# Fitting a minibinder to a Chloroflexota nucleotidyltransferase domain

The surface that this binder covers on its target, a nucleotidyltransferase domain-containing protein from Chloroflexota, has three kinds of chemistry. A helix displays large aromatic side chains, neighboring strands and a loop supply a cluster of aspartates, and another strand-and-loop segment forms a largely nonpolar ledge. The binder, a helical protein of 75 residues, lays its first two helices across them.

Target sequence: MSAKPFDTSVLDAALERERLALERERRQVVDRVLHLLDRWGPVYGIRSAYLFGSVARPGRFRQNSDVDLAVEQIDSQSFFRAWGHLSAELGRSLDLVELAHCPFAAKIRREGIEWTQST

Starting binder sequence: NSFTPYEQIARASLIRKVQRLKRERRRADEAGEGDGEEARSLDLQIEYFEITFIRLWPQHRGVYPPASELALLDQ

The predicted pose of the binder on its target:
């Protein structure tokens, strides 16, 4: 029977608590973005979109992570207004991506969290 | 006179994103993962956001943000 020379159980528990808290926050941010899109997406001509990046991936989200949002469509006159408004509502940096100009759009569509306008 | 408040927010966000992606890309190299799929994905994202900056503000054609705007990430 060997004994451990150092017990890391307190540190391990603290790291796990932080991981769980970050995952809860990630889910809350996702829910908030989807709610904002339900409410404001049609105003900006957004009919479908994807969350991608760390916000869409459990275990990758950090306290200061930005929100990466890719849209299939957006009214061109609304682009900067939507960016500024949604970022302010989230209280986080938002990266607004137009899928039409995005060389990794297929990956976003495959792996992202999809939102579509309710009909 | 160059940028509306909404444009200023978008510019700051793009600059921060590119610098964050570049830091993450350097970390992949330091971890010996510079040839992996995640590293290629970071390279594509960096390219997209840099090209997007030039596309959105063509008056800065061929110039990625000046050093003064890069300092925005330190605030």
């Amino acid at each position: 029977m060997s004994a451990k020379p150092f017990d890391t159980s307190v540190l391990d528990a603290a790291l796990e608590r932080e991981r769980l808290a970050l995952e809860r926050e990630r889910r809350q941010v996702v829910d908030r973005v989807l709610h904002l899109l339900d409410r404001w997406g049609p105003v900006y001509g957004i009919r479908s979109a994807y969350l991608f990046g760390s916000v869409a991936r459990p275990g990758r989200f950090r306290q200061n992570s930005d929100v990466d949002l890719a849209v299939e469509q957006i009214d061109s006159q609304s682009f900067f207004r939507a960016w500024g408004h949604l970022s302010a509502e989230l209280g986080r940096s938002l990266d607004l991506v137009e899928l039409a100009h995005c060389p990794f759009a297929a990956k976003i569509r495959r792996e992202g969290i999809e939102w579509t306008q309710s009909t | 006179n160059s940028f509306t408040p909404y444009e200023q927010i978008a510019r700051a966000s793009l600059i921060r994103k590119v610098q964050r992606l570049k830091r993450e890309r350097r970390r992949a190299d330091e971890a010996g993962e510079g040839d992996g799929e995640e590293a290629r994905s970071l390279d594509l994202q960096i390219e997209y956001f840099e090209i997007t900056f030039i596309r959105l503000w063509p008056q800065h054609r061929g110039v990625y943000p000046p050093a003064s705007e890069l300092a925005l990430l330190d605030q």

At the start, binder residues on both helices meet the target's aromatic F80 and W83. The binder's K17 and R20 face the acidic cluster of D66, D68 and D95, while its Y48 lies on the ledge formed by V97 and H101 through F104.

All structures and outcomes here come from computation, and none rests on a measured affinity. Each candidate makes one or more swaps in the current lead, the best binder so far, and is compared with it.

## R27N

The R27N swap is predicted to be tolerated, with no real gain or loss. Neither arginine nor asparagine at this helix 1 position keeps a lasting contact with the target, which probably explains why the charge is dispensable. The starting design remains the lead.

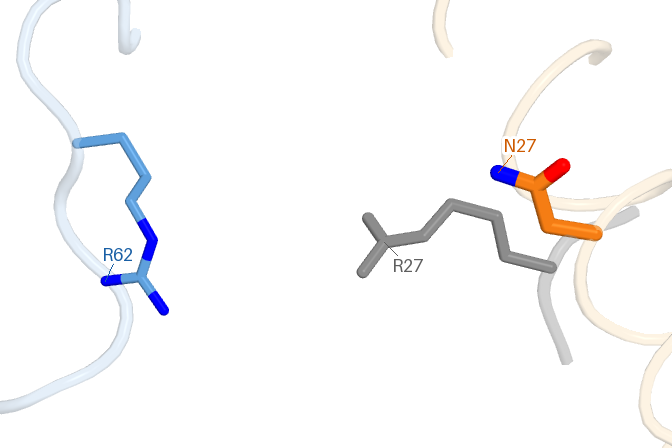
R27N is shown near target R62, with the old side chain gray, the new one orange and the target blue. Only one of the repeated predictions is pictured each time, with dashes for its possible hydrogen bonds; the text follows the consensus of the predictions, so the two can differ.

## E7F

With E7F, the binder is predicted to bind much more tightly. Both side chains at this helix 1 position rest against target F80, but in this setting a phenyl ring may be a better neighbor for it than a carboxylate.

The gain could also be indirect. Binder T52 and Q59 now reach F80, while binder Y6 leaves it and binder S13 loses its hydrogen bonds to target D95 and the L94 backbone. This candidate becomes the current lead.

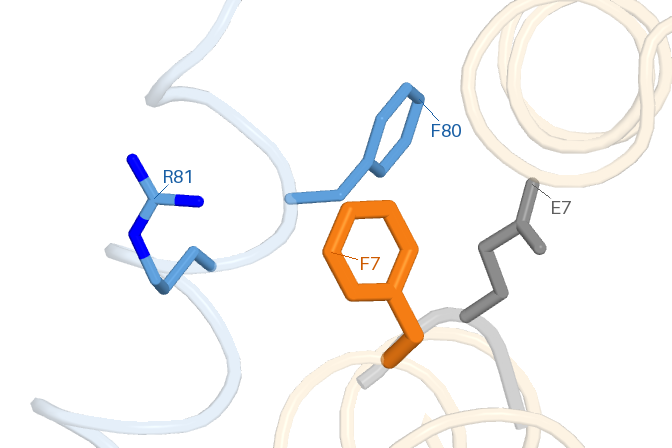
E7F is shown beside target F80 and R81.

## S13A

S13A comes out level in the prediction and is not kept. Alanine sits against target W83 from helix 1 just as serine does, and binder R16 gains a salt bridge to target D66. The serine hydroxyl appears unnecessary for meeting the indole ring.

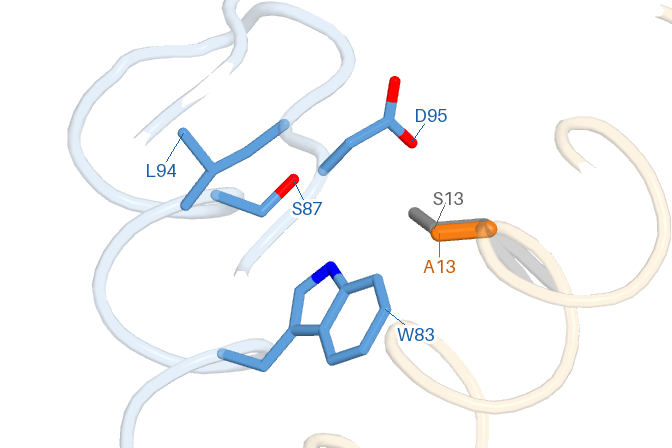
S13A is shown among target W83, S87, L94 and D95.

## R16Y/R20L/Y48R

The R16Y/R20L/Y48R combination is expected to hurt severely. In the lead, binder R16 hydrogen-bonds to target S93 and binder R20 pairs with target D66, both from helix 1. On helix 2, Y48 covers the ledge and hydrogen-bonds to the backbone of target E98.

The candidate cannot be placed reliably on the target, so its new contacts are unknown. Removing positive charge near the aspartates and putting it on the ledge are both plausible liabilities, but their effects cannot be separated. The lead stands.

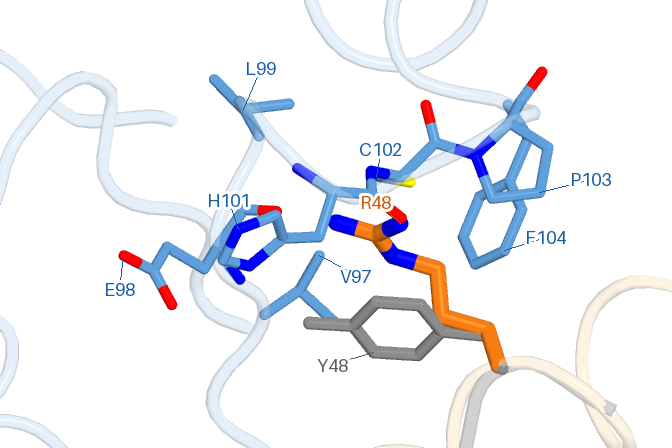
Y48R, overlaid on the earlier design's pose, is shown with target V97, E98 and H101 through F104.

## Y6E/Y48E/Q59K

Y6E/Y48E/Q59K comes out far behind in the prediction and is dropped. Before the swaps, binder Y6 lies against target R81, G84 and H85, and binder Y48 occupies the ledge. Q59, on binder helix 2, touches target F80 and hydrogen-bonds to the S76 backbone.

All three become charged, and again no trustworthy binding arrangement emerges. The cost of stripping water from charges may contribute. The loss of Y48 is shared with the previous candidate, which is suggestive, though neither isolates it.

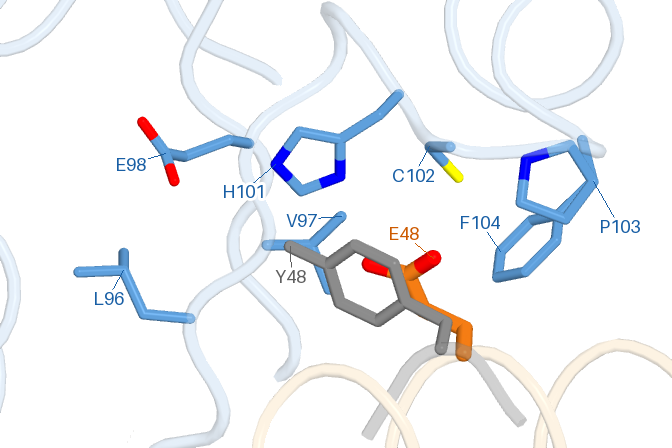
Y48E is shown with target V97, E98 and H101 through F104.

## A10V

A10V is computed to be favorable. Alanine at this helix 1 position touches target W83, whereas valine reaches both F80 and W83. Its added methyl groups probably fill a modest nonpolar space beside the rings.

Elsewhere, binder T52 meets target W83, binder R55 meets F80 and binder R16 pairs with D66, while binder I9 withdraws from target G84. The current lead now carries E7F and A10V.

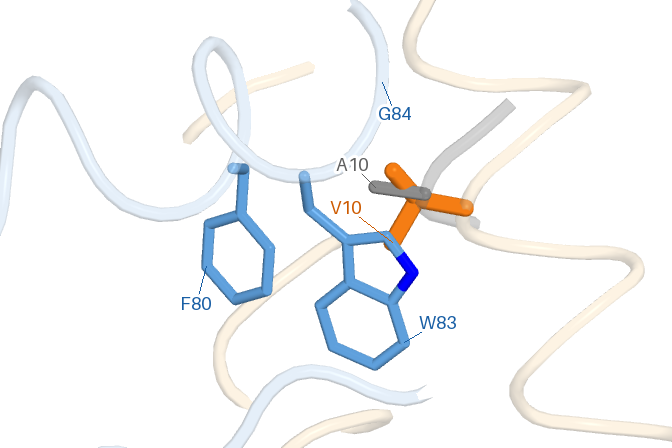
A10V is shown beside target F80, W83 and G84.

## V10R/S13N/R16K

V10R/S13N/R16K is predicted to be highly damaging and is not adopted. Arginine at binder position 10 keeps target W83 but exchanges F80 for F79. Asparagine at 13 hydrogen-bonds to target S93, giving up the W83 contact and L94 backbone bond that serine makes in this lead. Lysine at 16 holds neither of arginine's target partners, D66 and S93.

Binder L14 also leaves W83, and binder T52 leaves F80, although Y6 and I9 move onto these rings. A long, charged residue at 10 may unsettle the aromatic patch, but any of the swaps could contribute.

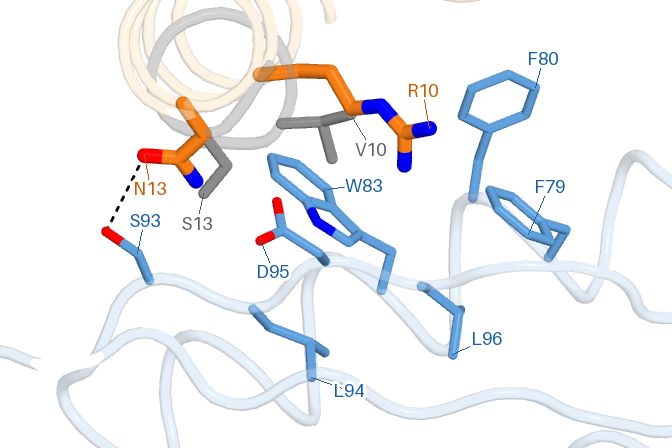
V10R and S13N are shown with target F79, F80, W83, S93 and L94.

## L14I

L14I is computed to be neutral, leaving the lead unchanged. Leucine and isoleucine both lean on target W83 from helix 1, so this contact seems to accept either branching pattern in a hydrocarbon of this size.

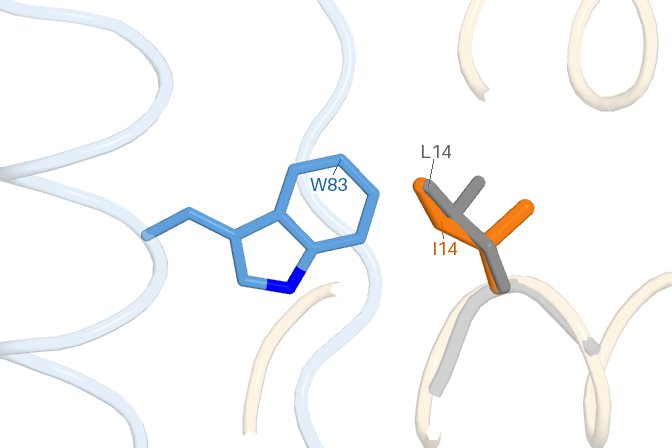
L14I is shown next to target W83.

## F7E/P58E/L70F

The F7E/P58E/L70F candidate comes out ahead in the prediction. None of these positions, on helices 1, 2 and 3 respectively, has a persistent target contact before or after. F7 has by now lost its hold on target F80, so its earlier advantage may have depended on its surroundings.

Binder H60 gains a contact with F80, but the contacts do not reveal which swap helps or why. With position 7 back to glutamate, the new lead carries A10V, P58E and L70F.

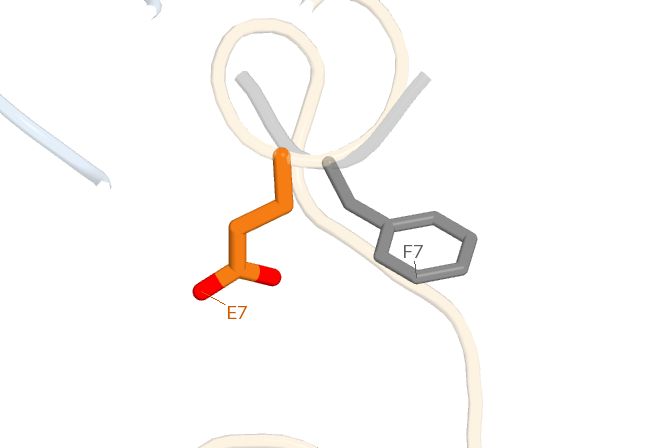
F7E is shown with no target residue close enough to draw.

## E38N/Y48L/T52W

With E38N/Y48L/T52W, all on helix 2, the binder is predicted to bind far more weakly. Leucine at 48 only grazes target V97 and H101, lacking tyrosine's broad ring and its hydrogen bond to the E98 backbone. Asparagine at 38 loses a faint contact with target K107.

Tryptophan at 52 extends beyond target F80 to F79 and H101, but binder R55 loses its salt bridge to E98 and binder Q59 leaves F80. An underfilled ledge and crowding near F80 are both reasonable explanations. The candidate is set aside.

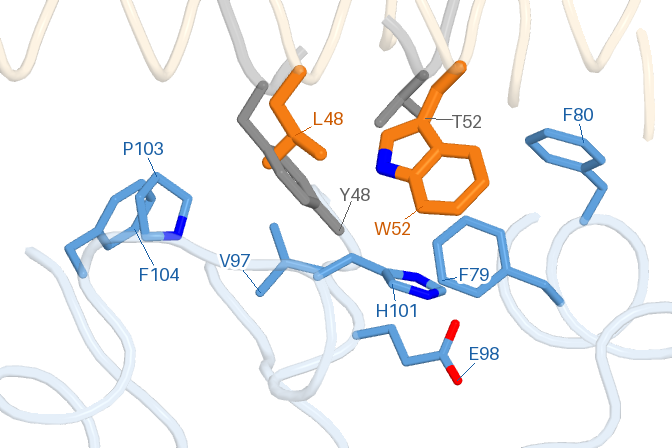
Y48L and T52W are shown with target F79, F80, V97, E98, H101 and F104.

## R16K

Alone, R16K is predicted to be tolerated, without displacing the lead. Arginine pairs with target D66 and hydrogen-bonds to S93 and the N64 backbone, whereas lysine merely brushes S93. These polar links apparently add little net benefit, perhaps because water competes for them. The result also points toward positions 10 and 13 as the likelier trouble in V10R/S13N/R16K.

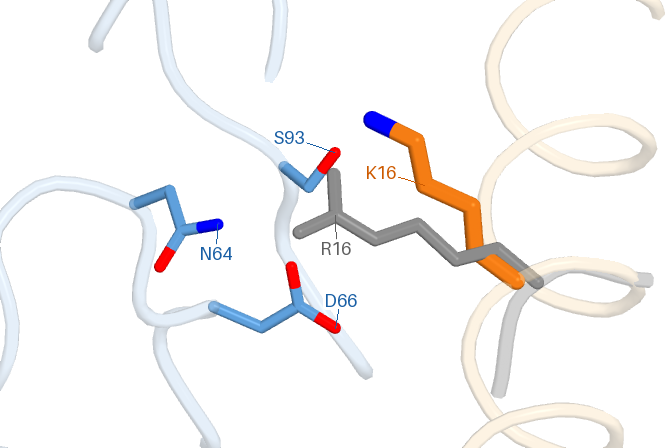
R16K is shown near target N64, D66 and S93.

## V10W

V10W is computed to be strongly unfavorable. Tryptophan retains target F80 and W83, adds G84 and hydrogen-bonds to the F80 backbone. Along the same helix, however, binder Y6 loses target H85, binder S13 loses W83 and binder R16 loses N64.

The bulky indole probably wedges helix 1 out of position, gaining local contacts at its neighbors' expense. Valine stays.

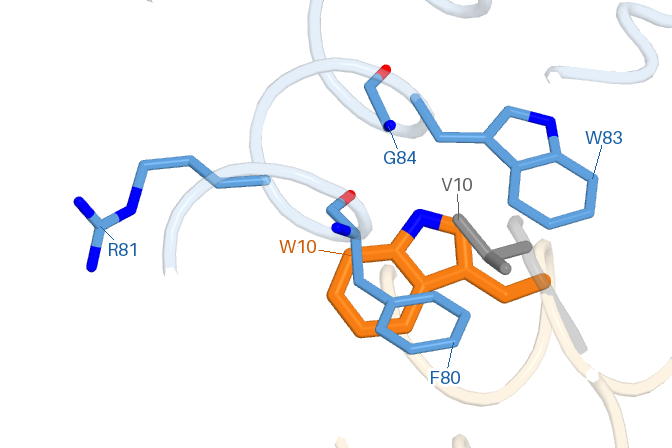
V10W is shown among target F80, R81, W83 and G84.

## F49Y

F49Y is expected to make little difference and is not carried forward. Either ring on helix 2 rests against target V97, suggesting that the hydroxyl is accommodated without adding much. Binder Y48 picks up target P103, while binder R16 loses its bond to target N64.

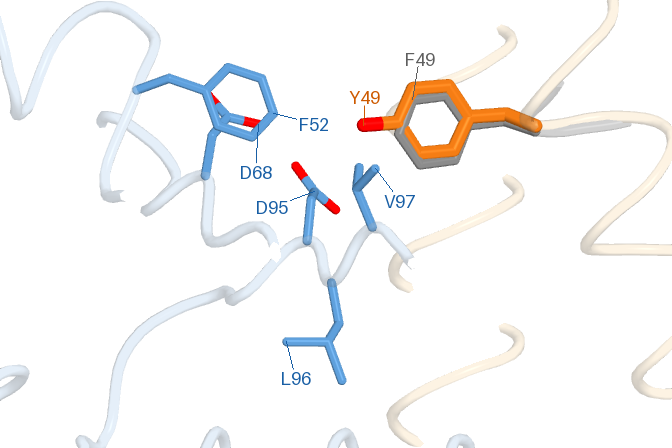
F49Y is shown with target F52, D68, D95 and V97.

## R55H

The R55H candidate roughly ties with the lead in the prediction, so arginine stays. From helix 2, arginine lies against target F80 and forms a salt bridge to E98, while the shorter histidine only skims F80. That ion pair appears dispensable.

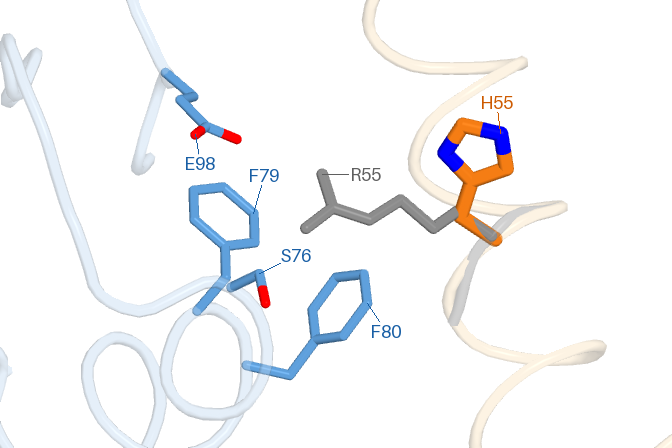
R55H is shown near target S76, F79, F80 and E98.

## Y6L/K17R/F49V

Y6L/K17R/F49V is expected to hurt, and the lead is retained. Leucine at binder position 6 keeps target G84 but loses H85. Arginine at 17 still touches target D95, yet lacks lysine's salt bridges to D68 and D95, a reminder that equal charge does not ensure equal geometry.

Valine at 49 falls short of target V97, and binder Y48 loses target F104 while gaining P103. Contacts thin out in all three regions, so no single swap can be blamed.

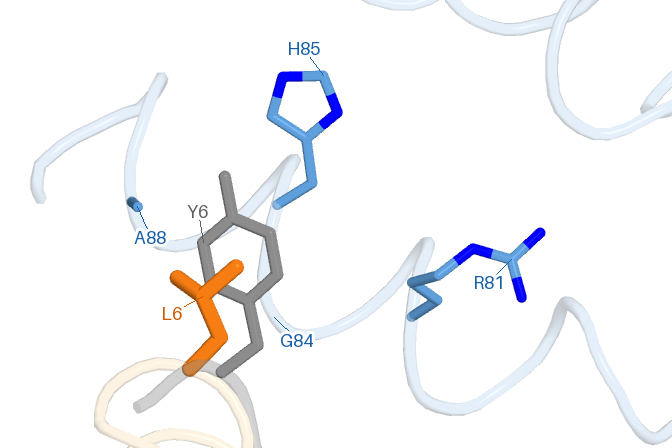
Y6L is shown beside target R81, G84, H85 and A88.

## L44E

L44E is predicted to be tolerated but brings no advance, so it is not kept. Leucine on helix 2 contacts target P103, while glutamate has only glancing contact with P103 and F104. The position probably lies near enough to the rim for a carboxylate to remain in water.

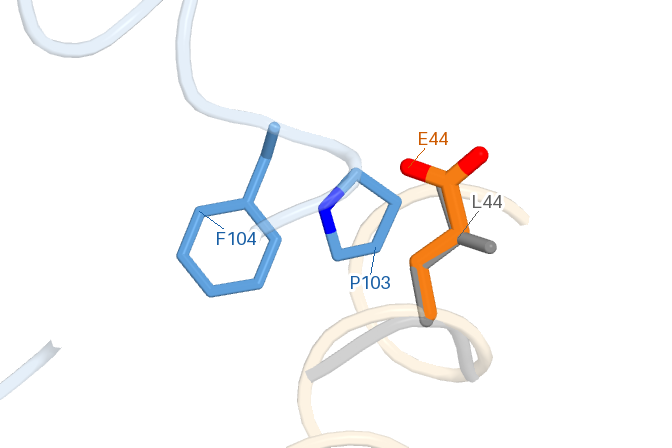
L44E is shown with target P103 and F104.

## Q59H

Q59H leaves predicted binding about where it is, and the lead stands. Glutamine and histidine both lie against target F80, and their flat polar groups may serve equally well beside the ring.

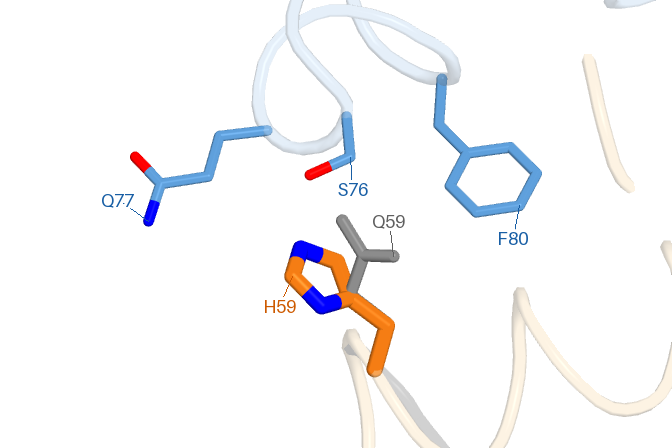
Q59H is shown near target S76, Q77 and F80.

## L14I/E33L/R61L

Together, L14I/E33L/R61L are computed to be neutral and are not adopted. Isoleucine again preserves the contact with target W83. Binder positions 33, in a loop, and 61, on helix 2, engage no target residue consistently in either form, so the new leucines seem to add nothing to the interface.

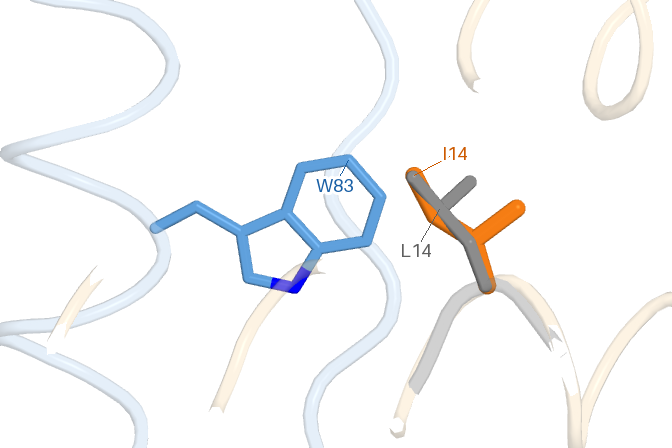
L14I is shown beside target W83.

## Y6D/I9A/L56I

Y6D/I9A/L56I comes out behind in the prediction and is discarded. Aspartate at binder position 6 gives up tyrosine's contacts with target G84 and H85, and alanine at 9 loses a light touch on target G84, S87 and A88. Isoleucine at 56, on helix 2, keeps target F80.

Binder V10 also loses F80, and binder S13 trades W83 for a bond to the target's L94 backbone. Smaller side chains at the start of helix 1 may loosen its seating, although L56I cannot be excluded.

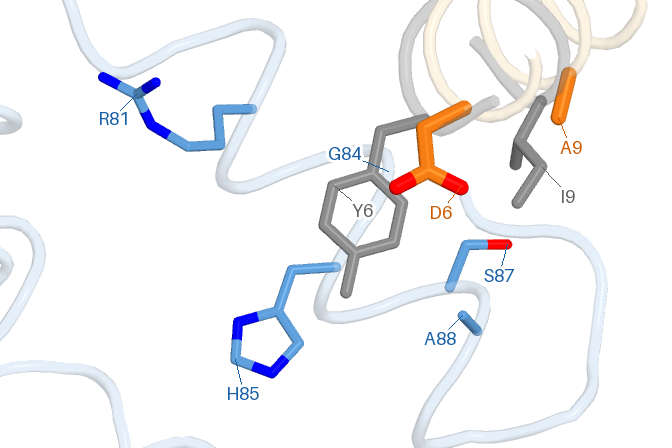
Y6D and I9A are shown with target R81, G84, H85, S87 and A88.

## The final design and what the target favors

The best design overall is the lead produced by F7E/P58E/L70F. It differs from the start by A10V/P58E/L70F, has a confidently modelled interface and is predicted to bind much more tightly than the starting binder.

Final binder sequence: NSFTPYEQIVRASLIRKVQRLKRERRRADEAGEGDGEEARSLDLQIEYFEITFIRLWEQHRGVYPPASEFALLDQ

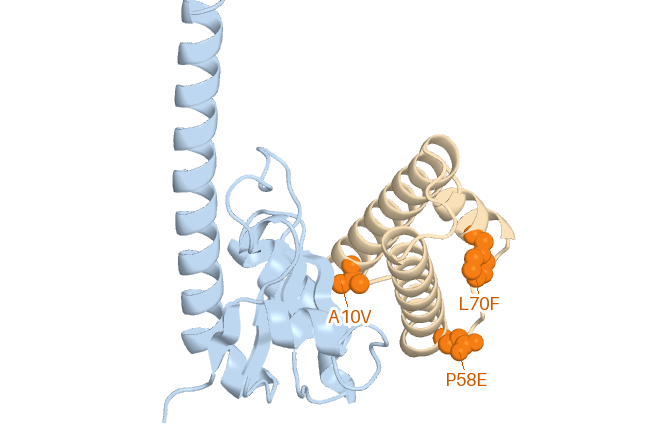
The final complex is shown with the target pale blue, the binder pale orange and the side chains that differ from the start as orange spheres.

The predictions favor a close fit around target F80 and W83. Binder position 10 gives the clearest lesson: compact, nonpolar valine is preferred to alanine and strongly preferred to tryptophan. A small residue at 13 and leucine or isoleucine at 14 suit W83, while binder T52, R55, L56, Q59 and H60 surround F80.

The predictions also favor keeping the binder's Y48 on the ledge, an aromatic ring at 49 against target V97, Y6 along the target helix, and K17 and R20 facing the aspartates. These preferences rest mostly on combined swaps and are less certain individually. Binder positions 16, 44, 55 and 59 accept the single swaps tried, and the benefits of E58 and F70 are never isolated.

The changes the predictions argue against are great bulk at position 10 and, on the evidence of combinations, charge at 10 or replacement of the rings at 6, 48 and 49 with smaller or charged side chains.